Student: A valine sits between two glycines in a loop of the target, a Bacilli protein with a HicB-like antitoxin domain, and a 63-residue minibinder lays two helices across it.

Target: MLLTYPAIFFMTENETSIPYYIVFPDVGGVGTQGEDISDGMAMASDYLGLMLADLLEHNQTLPVPSKINKVDIAHVAAQAEIPYQLEESFVTLVSVKIDEYLSMNEPKKKTLTIPKWADKLGMDLRINFSQTLVEAIVEKAQKGQ

Starting binder: MSFEERLRRNGRLFESAVALLELRLRKHGDSEEVREEAARQMRFHSEVFGRWLERIVEEERRR

Computed backbone of the complex, before any changes:
Amino acid sequence: MLLTYPAIFFMTENETSIPYYIVFPDVGGVGTQGEDISDGMAMASDYLGLMLADLLEHNQTLPVPSKINKVDIAHVAAQAEIPYQLEESFVTLVSVKIDEYLSMNEPKKKTLTIPKWADKLGMDLRINFSQTLVEAIVEKAQKGQ
Amino acid sequence: MSFEERLRRNGRLFESAVALLELRLRKHGDSEEVREEAARQMRFHSEVFGRWLERIVEEERRR
């Protein structure tokens, strides 16, 4: 299941040897760091995956992702208390395959009954029933309440 | 991804959380409220990254 959230890459003001501080406005915790954009994207993906997996495994709702064009860098910087260089900082999208971060990833057999029309339709369309069910479960967790 | 690389990434995630909290502490001084929040955040991150570490180790044992 692919989940996508906006992240801010703050280029910091001469404070460390690690130039990017990375914060997810919709996801808890303090964020992470990156040595460059490519390294930062990898670290941000692991951070996001682990934070979202922790929520799911504790039966919590997933945050609704902010629209990328509505992310206010200055507002987030003030709340996270990060000095930054505006011209070198940016907002981007980070996507994760959440399955890679979940424990209890062993398959479990479920026996289900569905109407014959739904079975025929799924078979005619060559739908993966198991994958479709998992995707629907995660979607409900994101919508939550 | 290799076992060693997964360990190193887990360690980097934790080190970054420490660095970011240390930055906040330097900026806001030594109030008890600030210290307590930093401790809560550190415990939270330690728990999340610690669970991932346990999974990395367990998966390696099964090889």

Tutor: That is the target's Val30. All structures and outcomes here are computed, not measured, so real binding may differ. Substitutions are always in the binder, and each round is compared with the best design so far.

Student: The first round makes Ser16→Ile and Leu21→Lys. Ser16 hydrogen-bonds to target Gln33, and Leu21 rests on target Val30. Suppose I say this impairs recognition. True?

Tutor: True, predicted recognition suffers badly, and no reliable pose emerges. Isoleucine cannot make that hydrogen bond, and lysine brings charge to a nonpolar contact; either could be responsible.

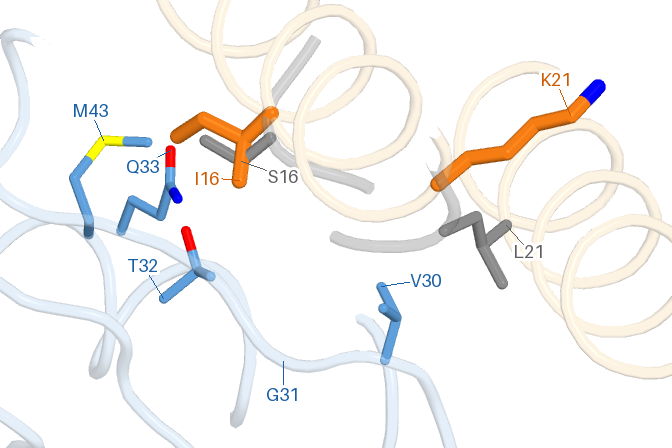
Ser16→Ile and Leu21→Lys near target Val30 and Gln33, with old side chains gray, new ones orange and target residues blue. Only one of the repeated predictions is pictured each time, with dashes for its possible hydrogen bonds; the text follows the consensus of the predictions, so the two can differ.

Student: Next come Lys27→Leu, His45→Leu and Val57→Leu. Lys27 grazes target Glu81 and Pro83, His45 hydrogen-bonds to target Val30's backbone, and Val57 has no steady partner. Is this variant worse?

Tutor: Yes, far worse in the prediction. Leu27 meets target Pro83, while Leu45 touches Val30 without the hydrogen bond. Losing histidine's polar ring may matter, though it isn't changed alone.

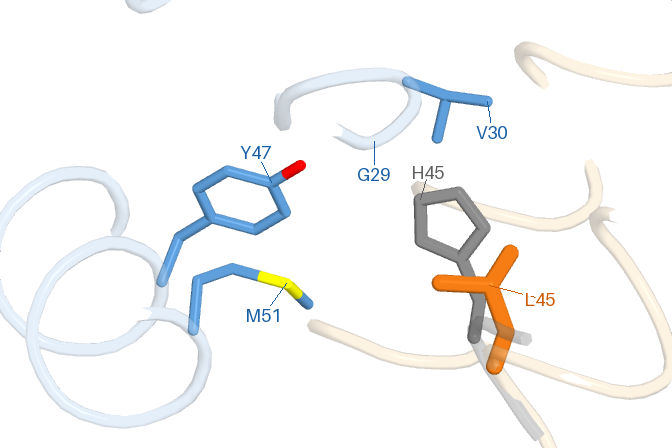
His45→Leu beside target Gly29, Val30 and Tyr47.

Student: Any binding penalty from His45→Val with Phe49→Val? His45 lies against the Val30 loop, and Phe49 against target Tyr47, Leu50 and Met51.

Tutor: Yes, a predicted penalty. Val45 only brushes the loop, and Val49 has no lasting contact. Both seem too short to reach.

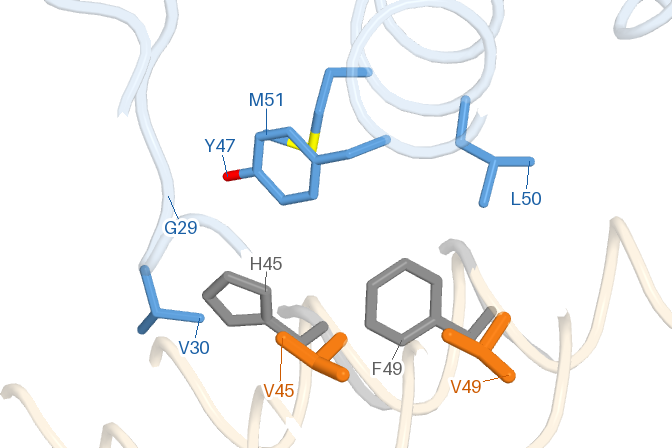
His45→Val and Phe49→Val facing target Val30, Tyr47 and Leu50.

Student: Arg9 forms a salt bridge with target Asp46, and Arg24 leans on target Val30. Is binding lost with Arg9→Tyr and Arg24→Lys?

Tutor: Yes, predicted binding declines steeply, leaving no trustworthy pose. Lysine keeps its charge but tyrosine doesn't, so the lost salt bridge is one plausible cause.

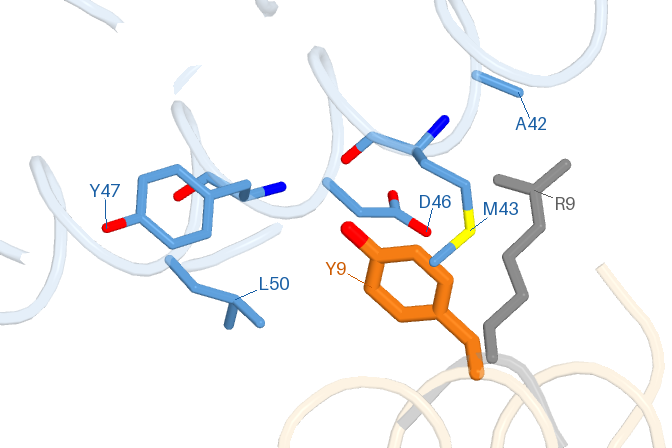
Arg9→Tyr near target Asp46, laid onto the earlier pose.

Student: Val48 nestles against target Leu50, Met51 and Asp54, and Arg51 pairs with that aspartate. Tell me whether Val48→Tyr with Arg51→Ser affects binding.

Tutor: It seems to: modelled binding weakens greatly, and the binder's placement becomes uncertain. Tyrosine may crowd the target helix, and serine cannot replace the salt bridge.

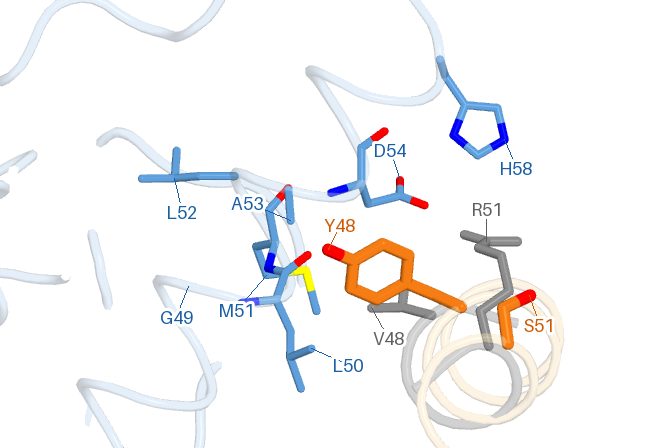
Val48→Tyr and Arg51→Ser near target Leu50, Met51 and Asp54, laid onto the earlier pose.

Student: Now Asn10→Phe, Leu23→Arg and Arg24→Met. Asn10 has no steady partner, Leu23 touches target Tyr21, and Arg24 touches target Val30. Recognition would be impaired. True?

Tutor: True, according to the prediction. Arg23 gains a salt bridge with target Glu15, but neither Phe10 nor Met24 engages the target. The new bridge may not offset weaker packing, including some lost by binder Ser16 and Phe49.

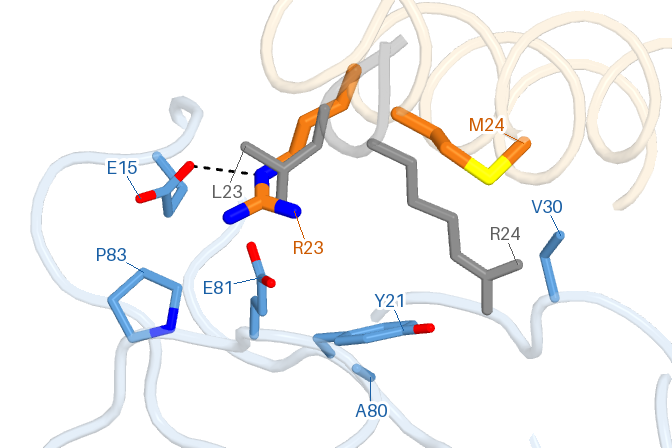
Leu23→Arg and Arg24→Met near target Glu15, Tyr21 and Val30.

Student: Arg24 and His45 contact the Val30 loop, and His28 hydrogen-bonds to target Glu81. Is the variant with Arg24→Ile, His28→Tyr and His45→Ala a worse binder?

Tutor: Yes, it is predicted to be worse. Ile24 skims target Ala80 and Glu81, Tyr28 touches Glu81 without a hydrogen bond, and Ala45 loses contact. The hold on the loop probably loosens.

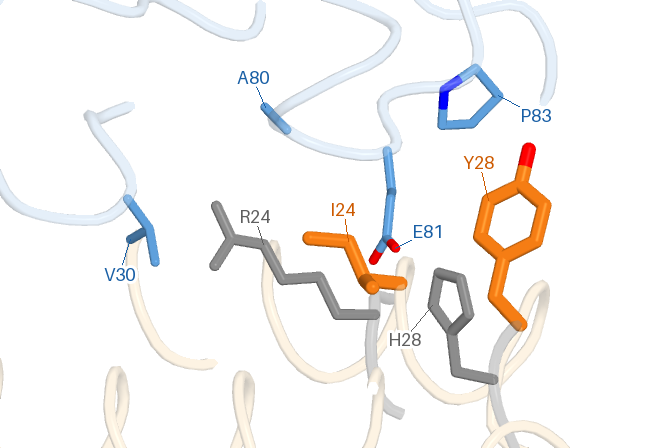
Arg24→Ile and His28→Tyr near target Val30, Ala80 and Glu81.

Student: Arg12 pairs with target Asp39 and lies on Met43, while Arg51 pairs with target Asp54. Any penalty from Arg12→Met and Arg51→Ser?

Tutor: Yes, a computed penalty. The binder adopts a different pose, where neither new residue holds the target. Those salt bridges may help position it along the acidic helix.

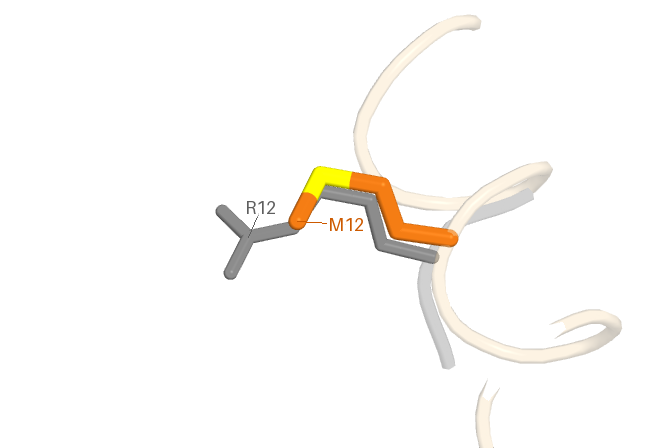
Arg12→Met with the old binder laid onto the new pose, and no target residue near enough to draw.

Student: Ala19 just brushes target Gln33, and Phe44 rests on target Gly29 and Met51. Is binding lost with Ala19→His and Phe44→His?

Tutor: No, the model predicts a gain, and both substitutions carry forward. His19 reaches target Gln33 and hydrogen-bonds to Tyr21, while His44 hydrogen-bonds to target Asp54. Binder His45 also bonds to target Tyr47. Rings that can both pack and hydrogen-bond probably suit these polar edges, though the credit can't be divided.

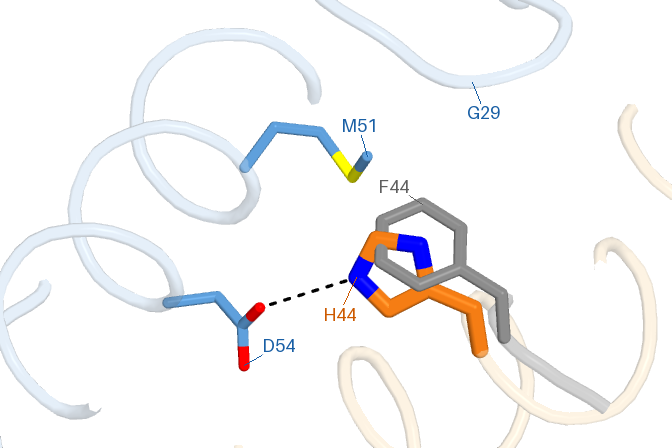
Phe44→His near target Gly29, Met51 and Asp54.

Student: In this new design, Leu21 touches target Val30, and Phe49 touches target Tyr47 and Leu50. Tell me whether Leu21→Met with Phe49→Tyr affects binding.

Tutor: It doesn't appear to in the prediction, so neither is kept. Met21 only grazes Val30, and Tyr49 stays on Leu50. Similar side chains seem tolerated here.

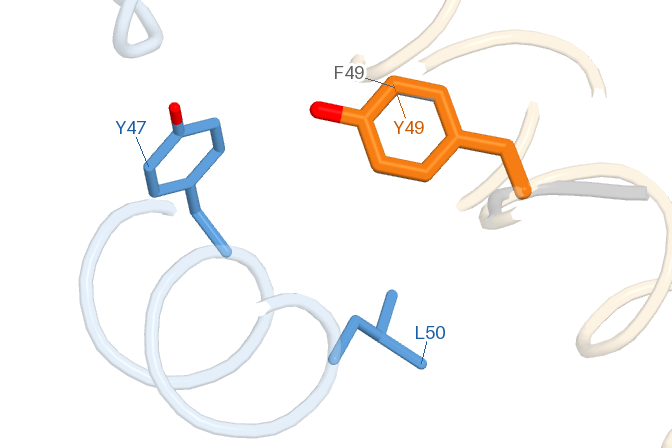
Phe49→Tyr beside target Tyr47 and Leu50.

Student: Arg12 holds target Asp39, Ala17 skims target Val30, and Gln41 rests on it. I propose that Arg12→Phe, Ala17→Val and Gln41→Tyr would impair recognition. True?

Tutor: True, expected recognition falls sharply, with no dependable pose. The salt bridge is no longer possible, and larger residues may crowd Val30.

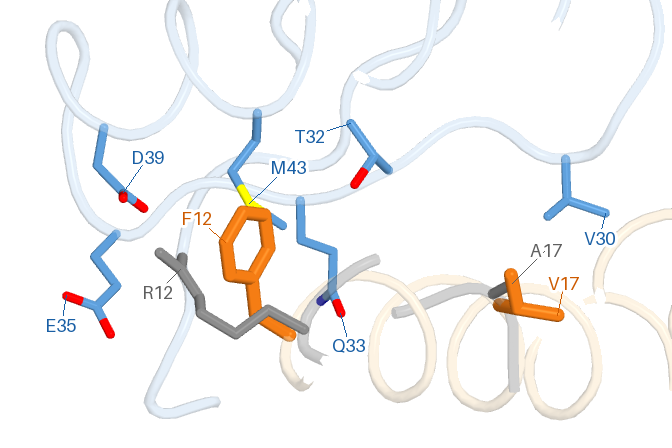
Arg12→Phe and Ala17→Val near target Val30, Asp39 and Met43, laid onto the earlier pose.

Student: Leu13 sits on target Met43 and Tyr47, and Leu20 spans target Tyr21 and Val30 through Thr32. Is the variant with Leu13→Arg and Leu20→Ile worse?

Tutor: Yes, much worse as modelled. Ile20 keeps those contacts and adds target Gln33. Arg13 pairs with target Asp46 and touches Leu50, but leaves Met43 and Tyr47. I suspect a salt bridge poorly replaces that hydrophobic packing.

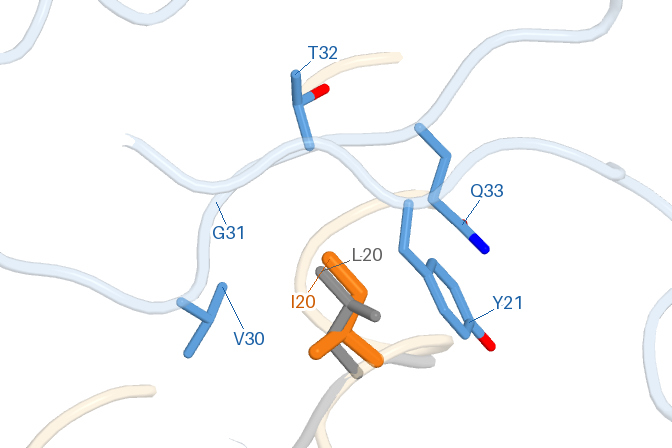
Leu20→Ile against target Tyr21 and Val30 through Gln33.

Student: Any penalty from Arg12→Pro and Arg55→His? Arg12 pairs with target Asp39, and Arg55 hydrogen-bonds to the backbone of target Tyr101 and Leu102.

Tutor: Yes, a large predicted penalty, and no convincing pose. Proline removes the charge and can disrupt the first helix, while histidine may lack arginine's reach.

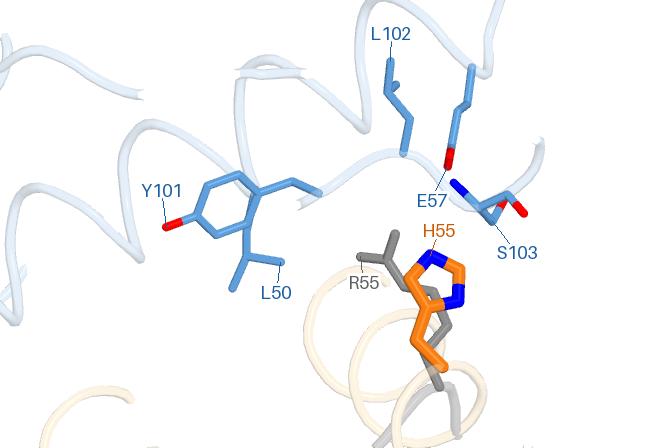
Arg55→His near target Tyr101, Leu102 and Ser103, laid onto the earlier pose.

Student: Arg12 and Leu13 cover target Met43, and Arg24 meets target Val30. Is binding lost with Arg12→His, Leu13→Met and Arg24→Trp?

Tutor: Yes, computed binding drops heavily, and the pose is unreliable. Histidine is short and mostly neutral, so probably a poor partner for target Asp39. Tryptophan's bulk could also interfere.

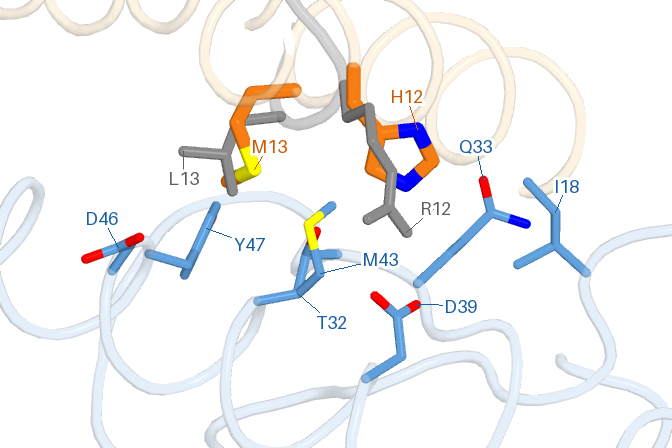
Leu13→Met and Arg12→His near target Asp39, Met43 and Tyr47, laid onto the earlier pose.

Student: His28 hydrogen-bonds to target Glu81, and His45 to target Tyr47 and Val30's backbone. Tell me whether His28→Gln with His45→Phe affects binding.

Tutor: It seems to: predicted binding weakens. Gln28 loses contact, and Phe45 touches target Gly29 and Val30 without hydrogen bonds. A ring alone may not suffice there.

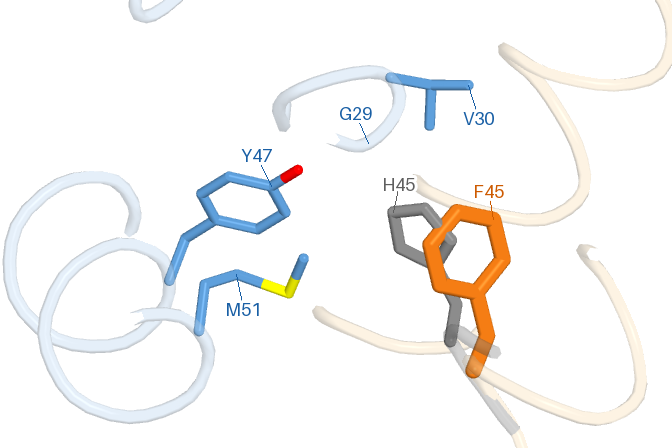
His45→Phe near target Gly29, Val30 and Tyr47.

Student: Leu23 touches target Tyr21, Val48 touches target Leu50, Met51 and Asp54, and Trp52 rests on Leu50. Leu23→Arg, Val48→Ile and Trp52→Arg would impair recognition. True?

Tutor: Not true; recognition is predicted to improve, and all three carry forward. Arg23 stays on Tyr21 and hydrogen-bonds to the backbone of target Ala80 and Glu81. Ile48 keeps valine's partners. Arg52 still touches Leu50 and adds a salt bridge with target Asp46. Arginine's long stem can pack while its tip finds polar partners, which may explain the gain. But Arg23 also appears in an earlier, weaker variant, so context seems to matter.

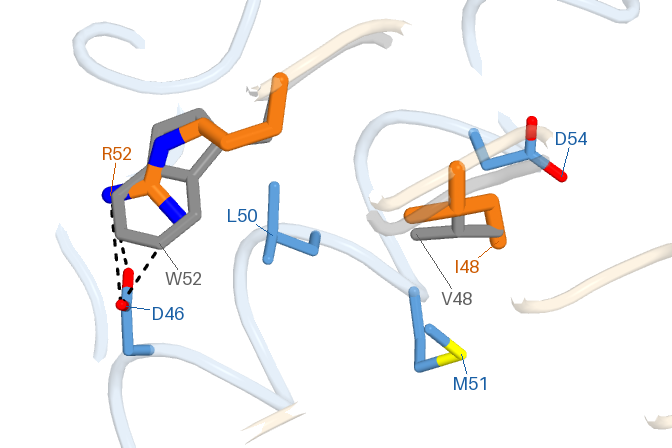
Val48→Ile and Trp52→Arg against target Asp46, Leu50, Met51 and Asp54.

Student: Leu20 spans target Tyr21 and the Val30 loop, and Leu21 touches Val30. Is the variant with Leu20→Asn and Leu21→Ile worse than the best design so far?

Tutor: No, it is predicted to be about equivalent, and isn't adopted. Ile21 retains Val30, while Asn20 hydrogen-bonds to the backbone of target Val30 and Gly31, perhaps compensating for reduced packing.

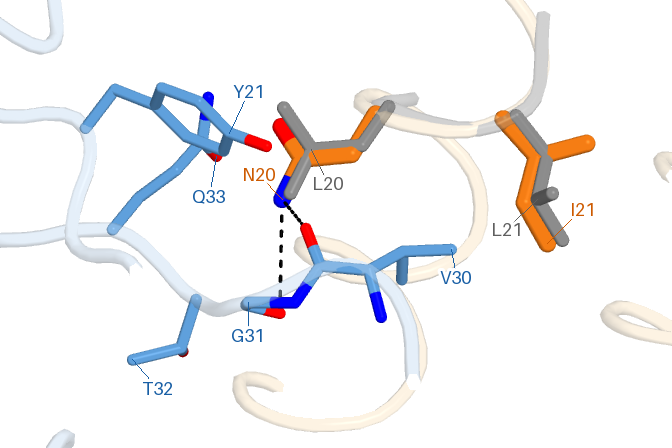
Leu20→Asn and Leu21→Ile beside target Tyr21, Val30 and Gly31.

Student: Gln41 now touches target Gly29, and Ile48 touches target Leu50, Met51 and Asp54. Any penalty from Gln41→Glu with Ile48→Leu?

Tutor: Yes, the model gives a penalty. Glu41 shifts to target Val30, and Leu48 loses Met51. Leucine's different branching may fit less well, or the added negative charge may hurt.

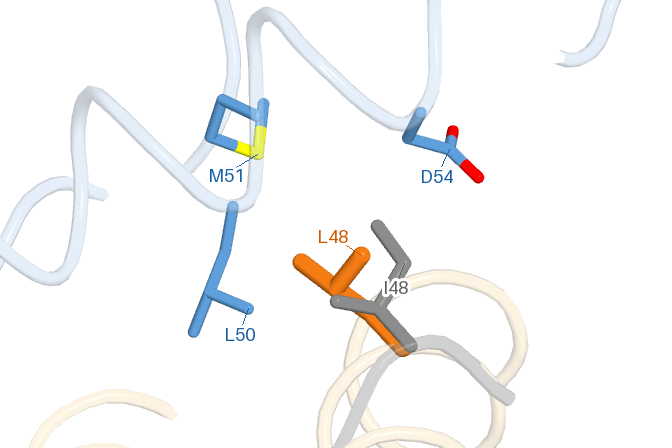
Ile48→Leu facing target Leu50, Met51 and Asp54.

Student: Arg26 forms a salt bridge with target Glu15, and Gln41 touches target Gly29. Is binding lost with Arg26→Tyr and Gln41→Glu?

Tutor: No, predicted binding is roughly preserved, and neither is kept. Tyr26 has no steady partner, and Glu41 only skims the loop. That bridge seems dispensable, and Leu48 becomes the likelier cause of the previous decline.

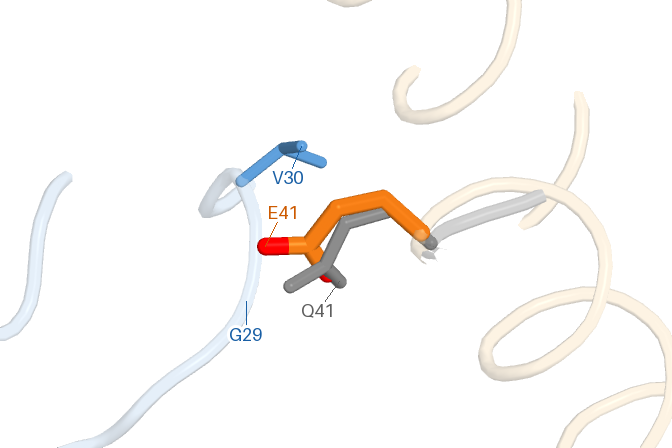
Gln41→Glu near target Gly29 and Val30.

Student: Which design comes out best?

Tutor: The one combining Ala19→His, Leu23→Arg, Phe44→His, Val48→Ile and Trp52→Arg. It is predicted to bind better than the start, with a confidently modelled interface, although His19 no longer shows a steady contact.

Final binder: MSFEERLRRNGRLFESAVHLLERRLRKHGDSEEVREEAARQMRHHSEIFGRRLERIVEEERRR

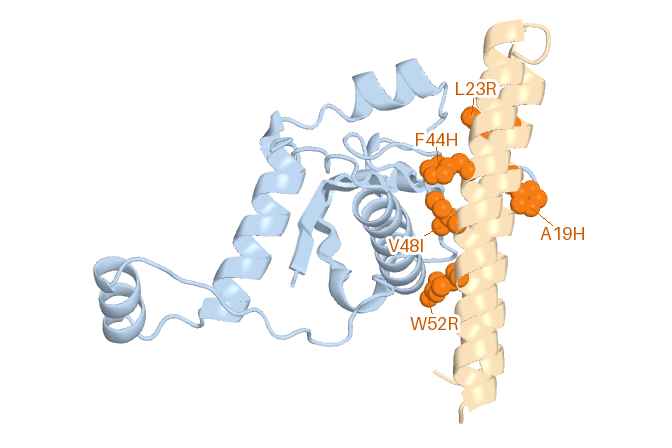
The whole final complex, with the target pale blue, the binder pale orange and changed side chains as orange spheres.

Student: So what does this target want?

Tutor: The predictions favor a hydrophobic center bordered by positive and polar groups. Binder Leu13, Ile48 and Phe49 cover the target helix from Met43 to Met51. Binder Leu20, Leu21 and Arg24 cover Val30, though asparagine at 20 seems tolerated.

Around them, the predictions favor arginines at binder positions 12, 51 and 52 for target Asp39, Asp54 and Asp46, and at 23 and 55 for the target's backbone. Binder Ser16, His28, His44 and His45 hydrogen-bond to target Gln33, Glu81, Asp54 and Tyr47, respectively.

They disfavor replacing binder Arg12, Arg24, His45 or Arg51, putting charge at 13, shrinking 49, or placing a bulky ring at 48. Since substitutions always come in groups, each single-position preference remains an inference.